# Side-chain changes in a minibinder against PurS

The target is PurS, a phosphoribosylformylglycinamidine synthase subunit from Actinomycetota: MERVIVDVMLKSEILDPQGRAIAGTLNRLGHDQIANVRQGKRFEIEVSGEVTDEVLDQIEELAKTVLSNPVIETYAIYLDEQEAQ

The starting binder has 83 residues: SSDARRAELEAQYDKELAAFDAELLRRLPESLAKYYKAQGVDPDNPGLEGMEIMNQIEAMVLLKLTKELKEFEAKWKKIFDAQ

Folding the sequences together gives this model.
Amino acid sequence: MERVIVDVMLKSEILDPQGRAIAGTLNRLGHDQIANVRQGKRFEIEVSGEVTDEVLDQIEELAKTVLSNPVIETYAIYLDEQEAQ
Amino acid sequence: SSDARRAELEAQYDKELAAFDAELLRRLPESLAKYYKAQGVDPDNPGLEGMEIMNQIEAMVLLKLTKELKEFEAKWKKIFDAQ
């Protein structure tokens, strides 16, 4: 079964409250070398057939509307072929 | 006077920034829950249309919080520049 990956990150100018909280906690714990933390979303979409151009177009539409908001986020789509084992 | 004054301002900035961050963490889930309820969206079972609405709400809230942070930083930049 093939997988399509959609990685979503906030644009750099948009506040990331949880990343900011994590960075602050790490600094209070003595990890002063950690300047910033930003979190993202990774969607692993399993396709029960061939990943055709039509399927990729459908997934990109989902990425633009459901999986992200292009006003505050960017996304990247790629095919993730799992290794045999 | 000058070095001590700068150190006092930096300590106050650090205190206010920590308070801003604490309030941010407190407000974010409350703000999202309030708007989800107002739109009739159950965040545990939103459906496809509900997911789109939740994304729009999240964007609105994060844009507002981003603006508040920029205003906080602009206030302090003015204070430090007046040194």
């Amino acid at each position: 079964m093939e997988r399509v990956i959609v990685d979503v990150m906030l644009k750099s100018e948009i506040l990331d409250p949880q990343g900011r909280a994590i960075a602050g906690t790490l600094n209070r714990l003595g990890h002063d070398q950690i300047a910033n933390v930003r979190q993202g979303k990774r969607f692993e979409i399993e396709v029960s057939g061939e990943v055709t151009d039509e399927v990729l177009d459908q997934i990109e539409e989902l990425a633009k509307t459901v999986l992200s908001n292009p006003v505050i986020e960017t996304y990247a789509i790629y095919l993730d072929e799992q290794e045999a084992q | 006077s000058s070095d001590a004054r700068r150190a006092e301002l930096e300590a106050q900035y650090d205190k206010e920034l920590a308070a801003f961050d604490a309030e941010l963490l407190r407000r974010l889930p409350e703000s999202l829950a309030k708007y989800y309820k107002a739109q009739g969206v159950d965040p545990d079972n939103p459906g496809l249309e509900g997911m789109e609405i939740m994304n729009q709400i999240e964007a609105m809230v994060l844009l507002k919080l981003t603006k508040e942070l920029k205003e906080f930083e602009a206030k302090w930049k003015k204070i430090f520049d007046a040194q």

The binder's first helix lies against target Leu15, Pro17, Arg20 and Ala21. Its second helix shares part of that surface and extends across target Leu10, Ile72 and Val66. Residues not marked as the target's belong to the binder. Every effect described here rests on a computed assessment of a predicted interface, so neither structures nor outcomes are measured.

## L24R + N55G

What happens when Leu24, resting on target Leu15 and Pro17, becomes arginine, and Asn55, hydrogen-bonded to the target's Val66 backbone, becomes glycine?

The mutant is predicted to bind more weakly than the start and cannot be placed reliably. Charge beside nonpolar residues, a lost hydrogen bond or a loosened helix could be responsible.

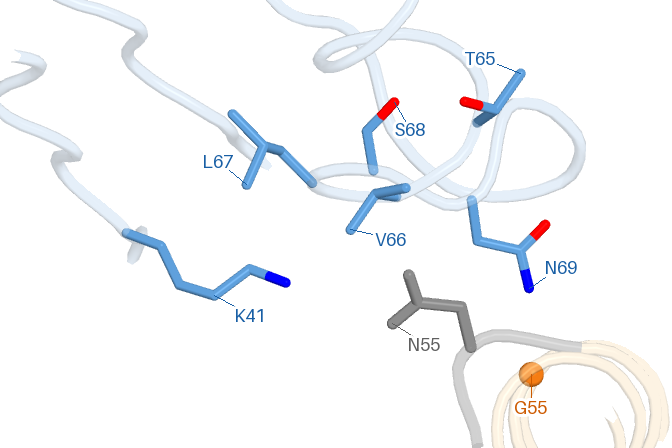
N55G near target Val66 and Ser68, with the old side chain gray, the new residue orange and target residues blue. Throughout, dashed lines are the polar contacts of just the one model drawn; only those that persist from model to model count as bonds in the text.

## E58I + A59N

Glu58 sits near the like-charged target Glu73, and Ala59 against target Asn69 and Ile72. How do isoleucine and asparagine fare?

The predicted effect is negative, with no dependable structure. Crowding a polar amide against target Ile72 may outweigh any relief from repulsion.

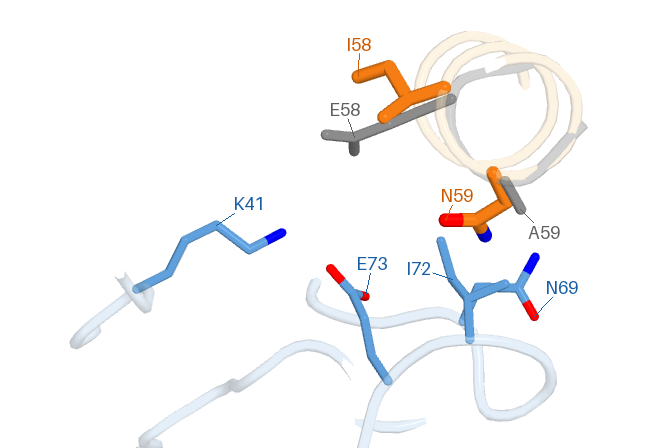
E58I + A59N near target Asn69, Ile72 and Glu73.

## A59L + T66S

What if that same Ala59 becomes leucine, while Thr66, hydrogen-bonded to the target's Leu15 backbone, becomes serine?

Predicted binding is about the same, so the start remains the running best. The binder shifts: Leu59 meets target Val71 and Ile72, while Ser66 only grazes target Leu15. Gains and losses may cancel.

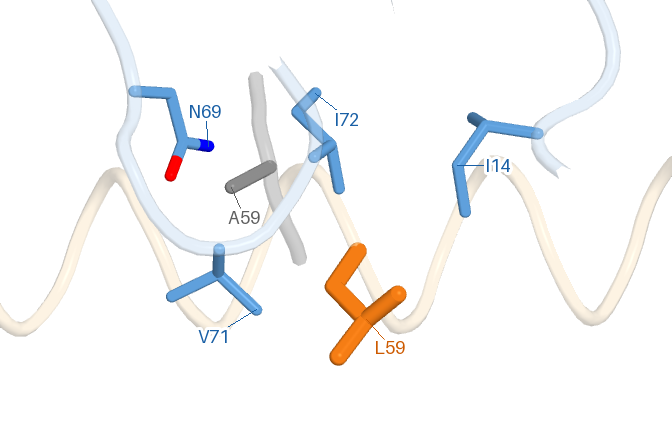
A59L beside target Val71 and Ile72.

## L17G + L24T

In the first helix, Leu17 brushes target Arg20, and Leu24 covers target Leu15 and Pro17. What do smaller residues do?

They are predicted to improve binding, making this the running best. Gly17 stays marginal and Thr24 keeps only target Pro17. However, Phe20 now reaches target Leu15, Leu25 reaches target Pro17, and the binder's Glu73 forms a salt bridge with target Arg20. Less bulk may let these neighbours settle closer.

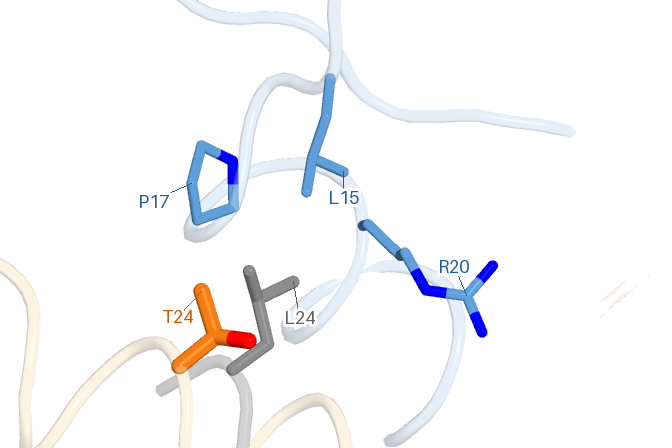
L24T beside target Leu15 and Pro17.

## E52M + T66H

Glu52 now skims target Thr65 and Val66, while Thr66 bonds to the target's Leu15 backbone. How do methionine and histidine compare?

This mutant is predicted to bind more weakly. Met52 remains peripheral, and His66 keeps the bond while pressing on target Ile14 and Leu15. Phe20, Leu48 and Asn55 lose contacts, suggesting that the ring is accommodated at a cost elsewhere.

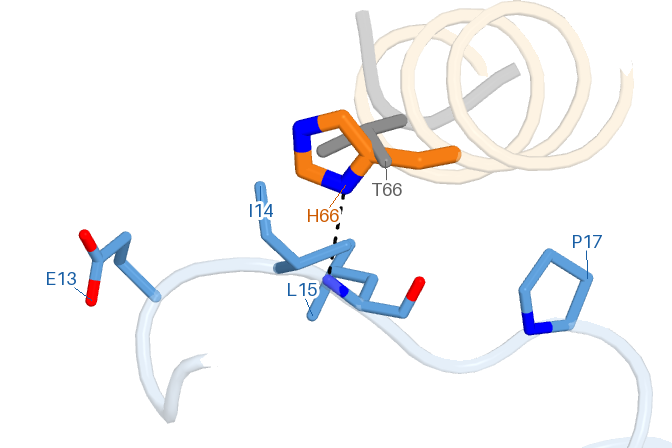
T66H beside target Ile14 and Leu15.

## L62K + L69K

What follows when lysines replace Leu62, on target Leu10 and Pro17, and Leu69, on target Leu15 and Arg20?

The predicted effect is strongly negative, and no reliable complex emerges. Burying charge in this nonpolar patch is probably costly, and target Arg20 may also repel Lys69.

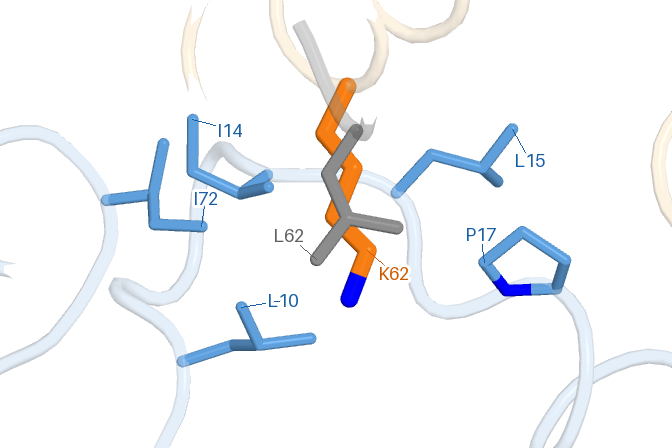
L62K near target Leu10, Ile14 and Pro17.

## L28Y + E58K

Leu28 lightly touches target Pro17, and Glu58 now lacks a steady partner. What comes of tyrosine and lysine?

The mutant is predicted to bind more tightly and becomes the running best. Tyr28 lies against target Pro17, while Lys58 contacts target Ile72 and forms a salt bridge with target Glu73. Aromatic packing on proline and charge pairing plausibly outweigh some lost first-helix contacts and the nearby positive charge of target Lys41.

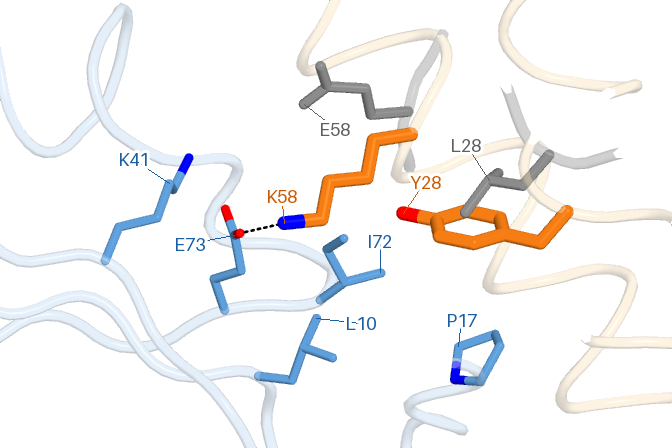
L28Y + E58K with target Pro17, Lys41, Ile72 and Glu73.

## Y28F + N55H

Tyr28 rests on target Pro17, while Asn55 bonds to the target's Val66 backbone and touches target Ser68. What if they become phenylalanine and histidine?

Together they are predicted to impair binding. Phe28 retains its contact, and His55 keeps the bond while spreading along target Val66 through Asn69. Ala59 loses touch with target Asn69, but the contacts do not clearly explain the decline.

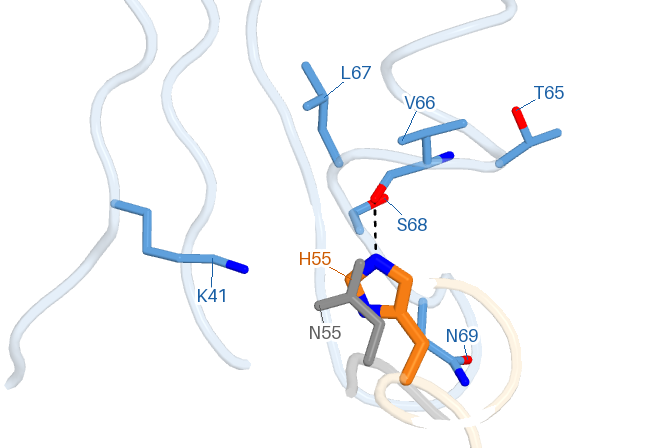
N55H beside target Val66, Leu67, Ser68 and Asn69.

## Y28M + K58H

How does the binder respond to methionine for Tyr28, on target Pro17, and histidine for Lys58, paired with target Glu73?

It is predicted to bind more weakly. Met28 and His58 make only glancing contact with target Pro17 and Ile72, respectively. Losing the ring's packing, the salt bridge or both is the likely cause, histidine being shorter than lysine and mostly neutral.

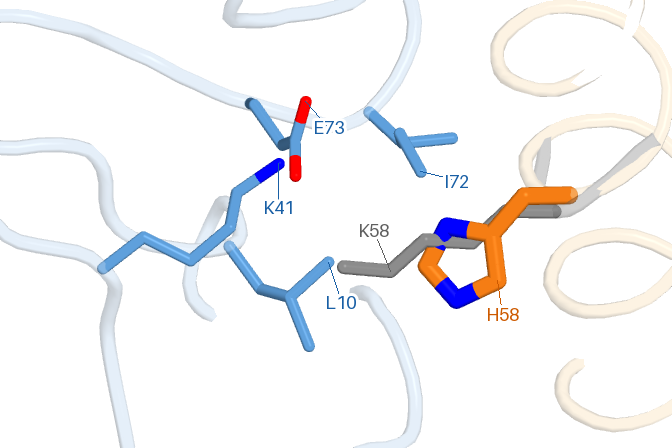
K58H near target Ile72 and Glu73.

## L25I + T66V

Leu25 contacts target Gln18 and Ala21, and Thr66 bonds to the target's Leu15 backbone. What do the similarly sized isoleucine and valine do?

Their predicted effect is negative. Ile25 meets target Arg20 and Ala21, and Val66 meets target Ile14. Valine has threonine's shape without its hydroxyl, so the missing hydrogen bond is a plausible cause, though Ile25 may contribute.

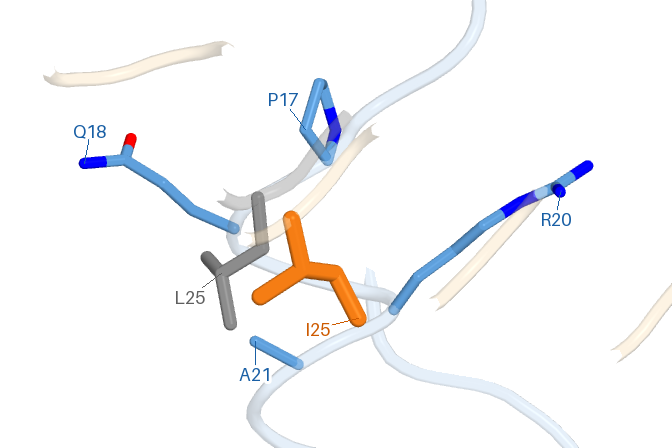
L25I near target Gln18, Arg20 and Ala21.

## Y28L + E52K

What if Tyr28, on target Pro17, returns to leucine, and Glu52, on target Val66, reverses its charge?

Predicted binding is essentially unchanged, and the running best stands. Leu28 scarcely reaches target Pro17, while Lys52 lies along target Thr65 and Val66. Renewed contacts from Phe20, Thr24 and Leu25 may compensate for the ring.

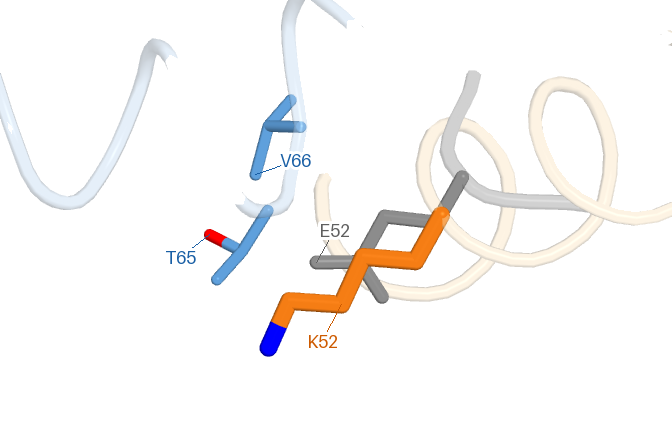
E52K beside target Thr65 and Val66.

## K58L + T66K

Lys58 pairs with target Glu73, and Thr66 with the target's Leu15 backbone. How do leucine and lysine serve instead?

The mutant is predicted to bind far more weakly, and its placement is uncertain. Leucine cannot form the salt bridge, and a long, charged Lys66 probably fits poorly so close to the target's backbone.

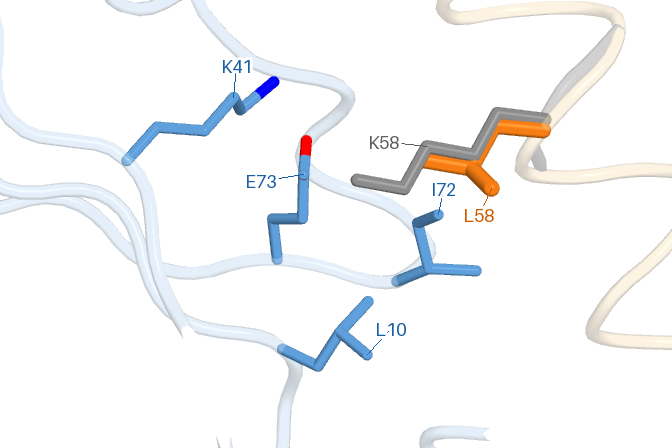
K58L near target Lys41, Ile72 and Glu73.

## L62Y + L65P

Leu62 nestles among target Leu10, Ile14 and Pro17, while Leu65 brushes target Leu15 and Pro17. What happens with tyrosine and proline?

The changes are predicted to impair binding severely, leaving no trustworthy structure. Tyrosine may overfill the site, and proline, lacking a backbone hydrogen-bond donor, may disrupt the second helix.

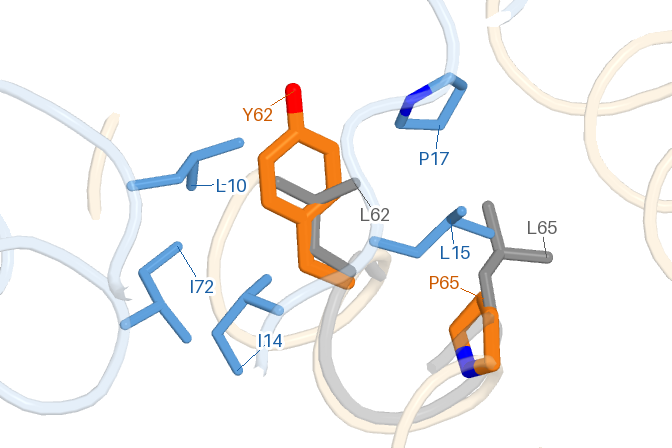
L62Y + L65P near target Leu10, Leu15 and Pro17.

## L48K + L65M

What about lysine for Leu48, against target Val66, and methionine for Leu65, at the fringe of target Leu15 and Pro17?

The predicted effect is negative. Lys48 hardly engages target Val66, and Met65 only skims target Leu15. Reduced nonpolar packing at position 48 seems the likelier cause.

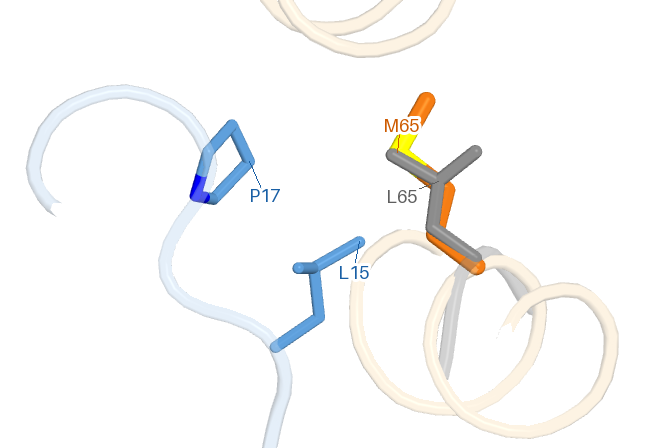
L65M near target Leu15 and Pro17.

## Y28F + L62Q

Tyr28 and Leu62 share target Pro17, with Leu62 also touching target Leu10 and Ile14. How do phenylalanine and glutamine fare?

This mutant is predicted to bind much more weakly. Phe28 moves to target Gln18, and Gln62 contacts target Leu10 and Ile72, so both leave target Pro17. A polar amide probably suits the hydrophobic surroundings of position 62 poorly.

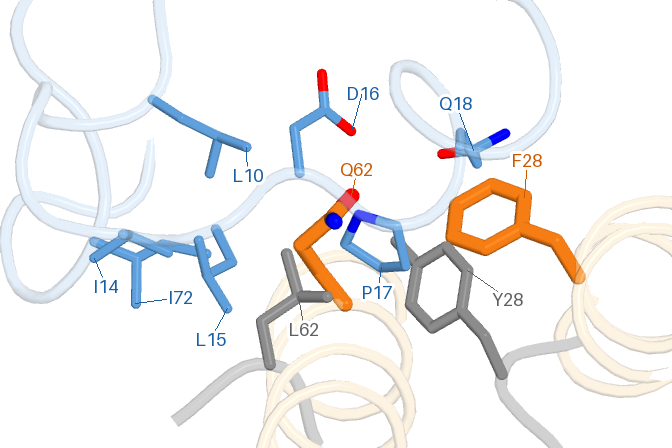
Y28F + L62Q with target Leu10, Pro17, Gln18 and Ile72.

## E52W + L65M

What results when Glu52, on target Val66, becomes tryptophan, and Leu65, grazing target Leu15 and Pro17, becomes methionine?

The predicted effect is roughly neutral, and neither change is kept. Trp52 leans on target Thr65 instead, Met65 remains marginal, and Gln56 gains a hydrogen bond to target Asn69. Both changed positions appear to tolerate some variety.

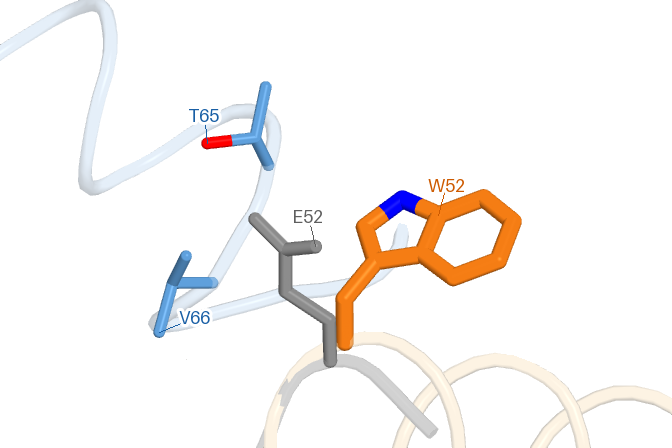
E52W beside target Thr65 and Val66.

## P29E + E52I

Pro29 in the first helix has no steady target contact, and Glu52 lies on target Val66. What do glutamate and isoleucine bring?

They are predicted to improve binding, and both are kept. Glu29 hydrogen-bonds to target Gln18, which Tyr28 now also touches. Ile52 stays on target Val66, and Asn55 gains a bond to target Lys41. The new polar contacts and a better hydrophobic match for valine may both help.

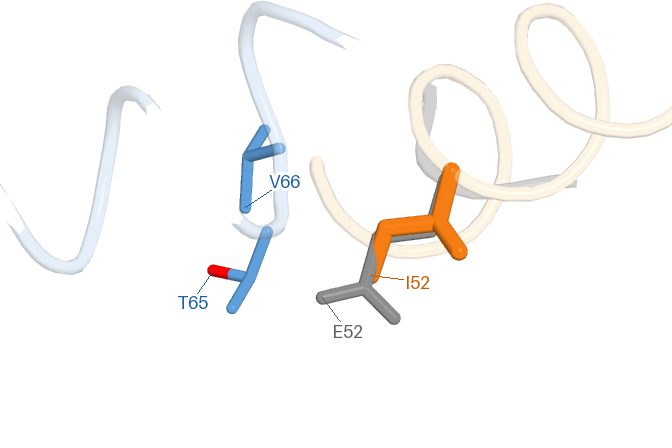
E52I beside target Thr65 and Val66.

## L17G + L24T + L28Y + P29E + E52I + E58K

The best design overall carries these changes and is predicted to bind far more tightly than the start: SSDARRAELEAQYDKEGAAFDAETLRRYEESLAKYYKAQGVDPDNPGLEGMIIMNQIKAMVLLKLTKELKEFEAKWKKIFDAQ

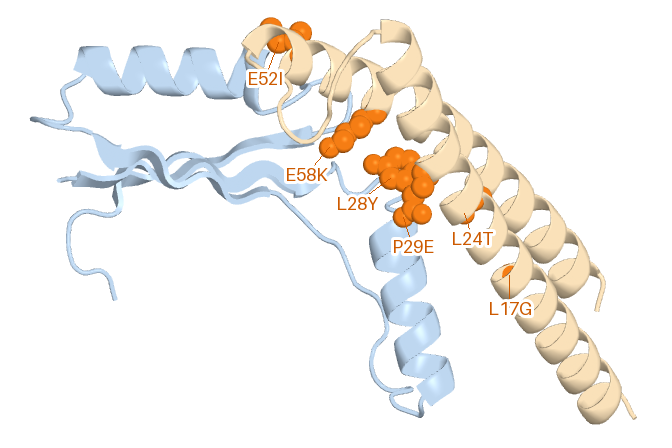
The final complex, with the target pale blue, the binder pale orange and side chains that differ from the start as orange spheres.

## What does PurS want from a binder?

The predictions favor a nonpolar face on the second helix: Leu62 among target Leu10, Ile14 and Pro17; Leu69 on target Leu15; Ala59 and Leu63 on target Ile72; and Leu48, Met51 and Ile52 around target Val66. Compact polar residues, Asn55 and Thr66, supply hydrogen bonds to the target's backbone.

On the first helix, they favor Leu25 and Tyr28 over target Pro17, Glu29 beside target Gln18, Asp21 paired with target Arg20, and smaller residues at 17 and 24. Lysine appears to suit position 58, although its salt bridge is absent from the final model.

Mutants with charged, polar or aromatic residues at 62, proline at 65 or lysine at 66 fare worst in the predictions. Replacing Asn55, putting histidine or valine at 66, or adding positive charge at 24, 48 or 69 also looks risky. Because the changes come in pairs, each single-position preference remains an inference.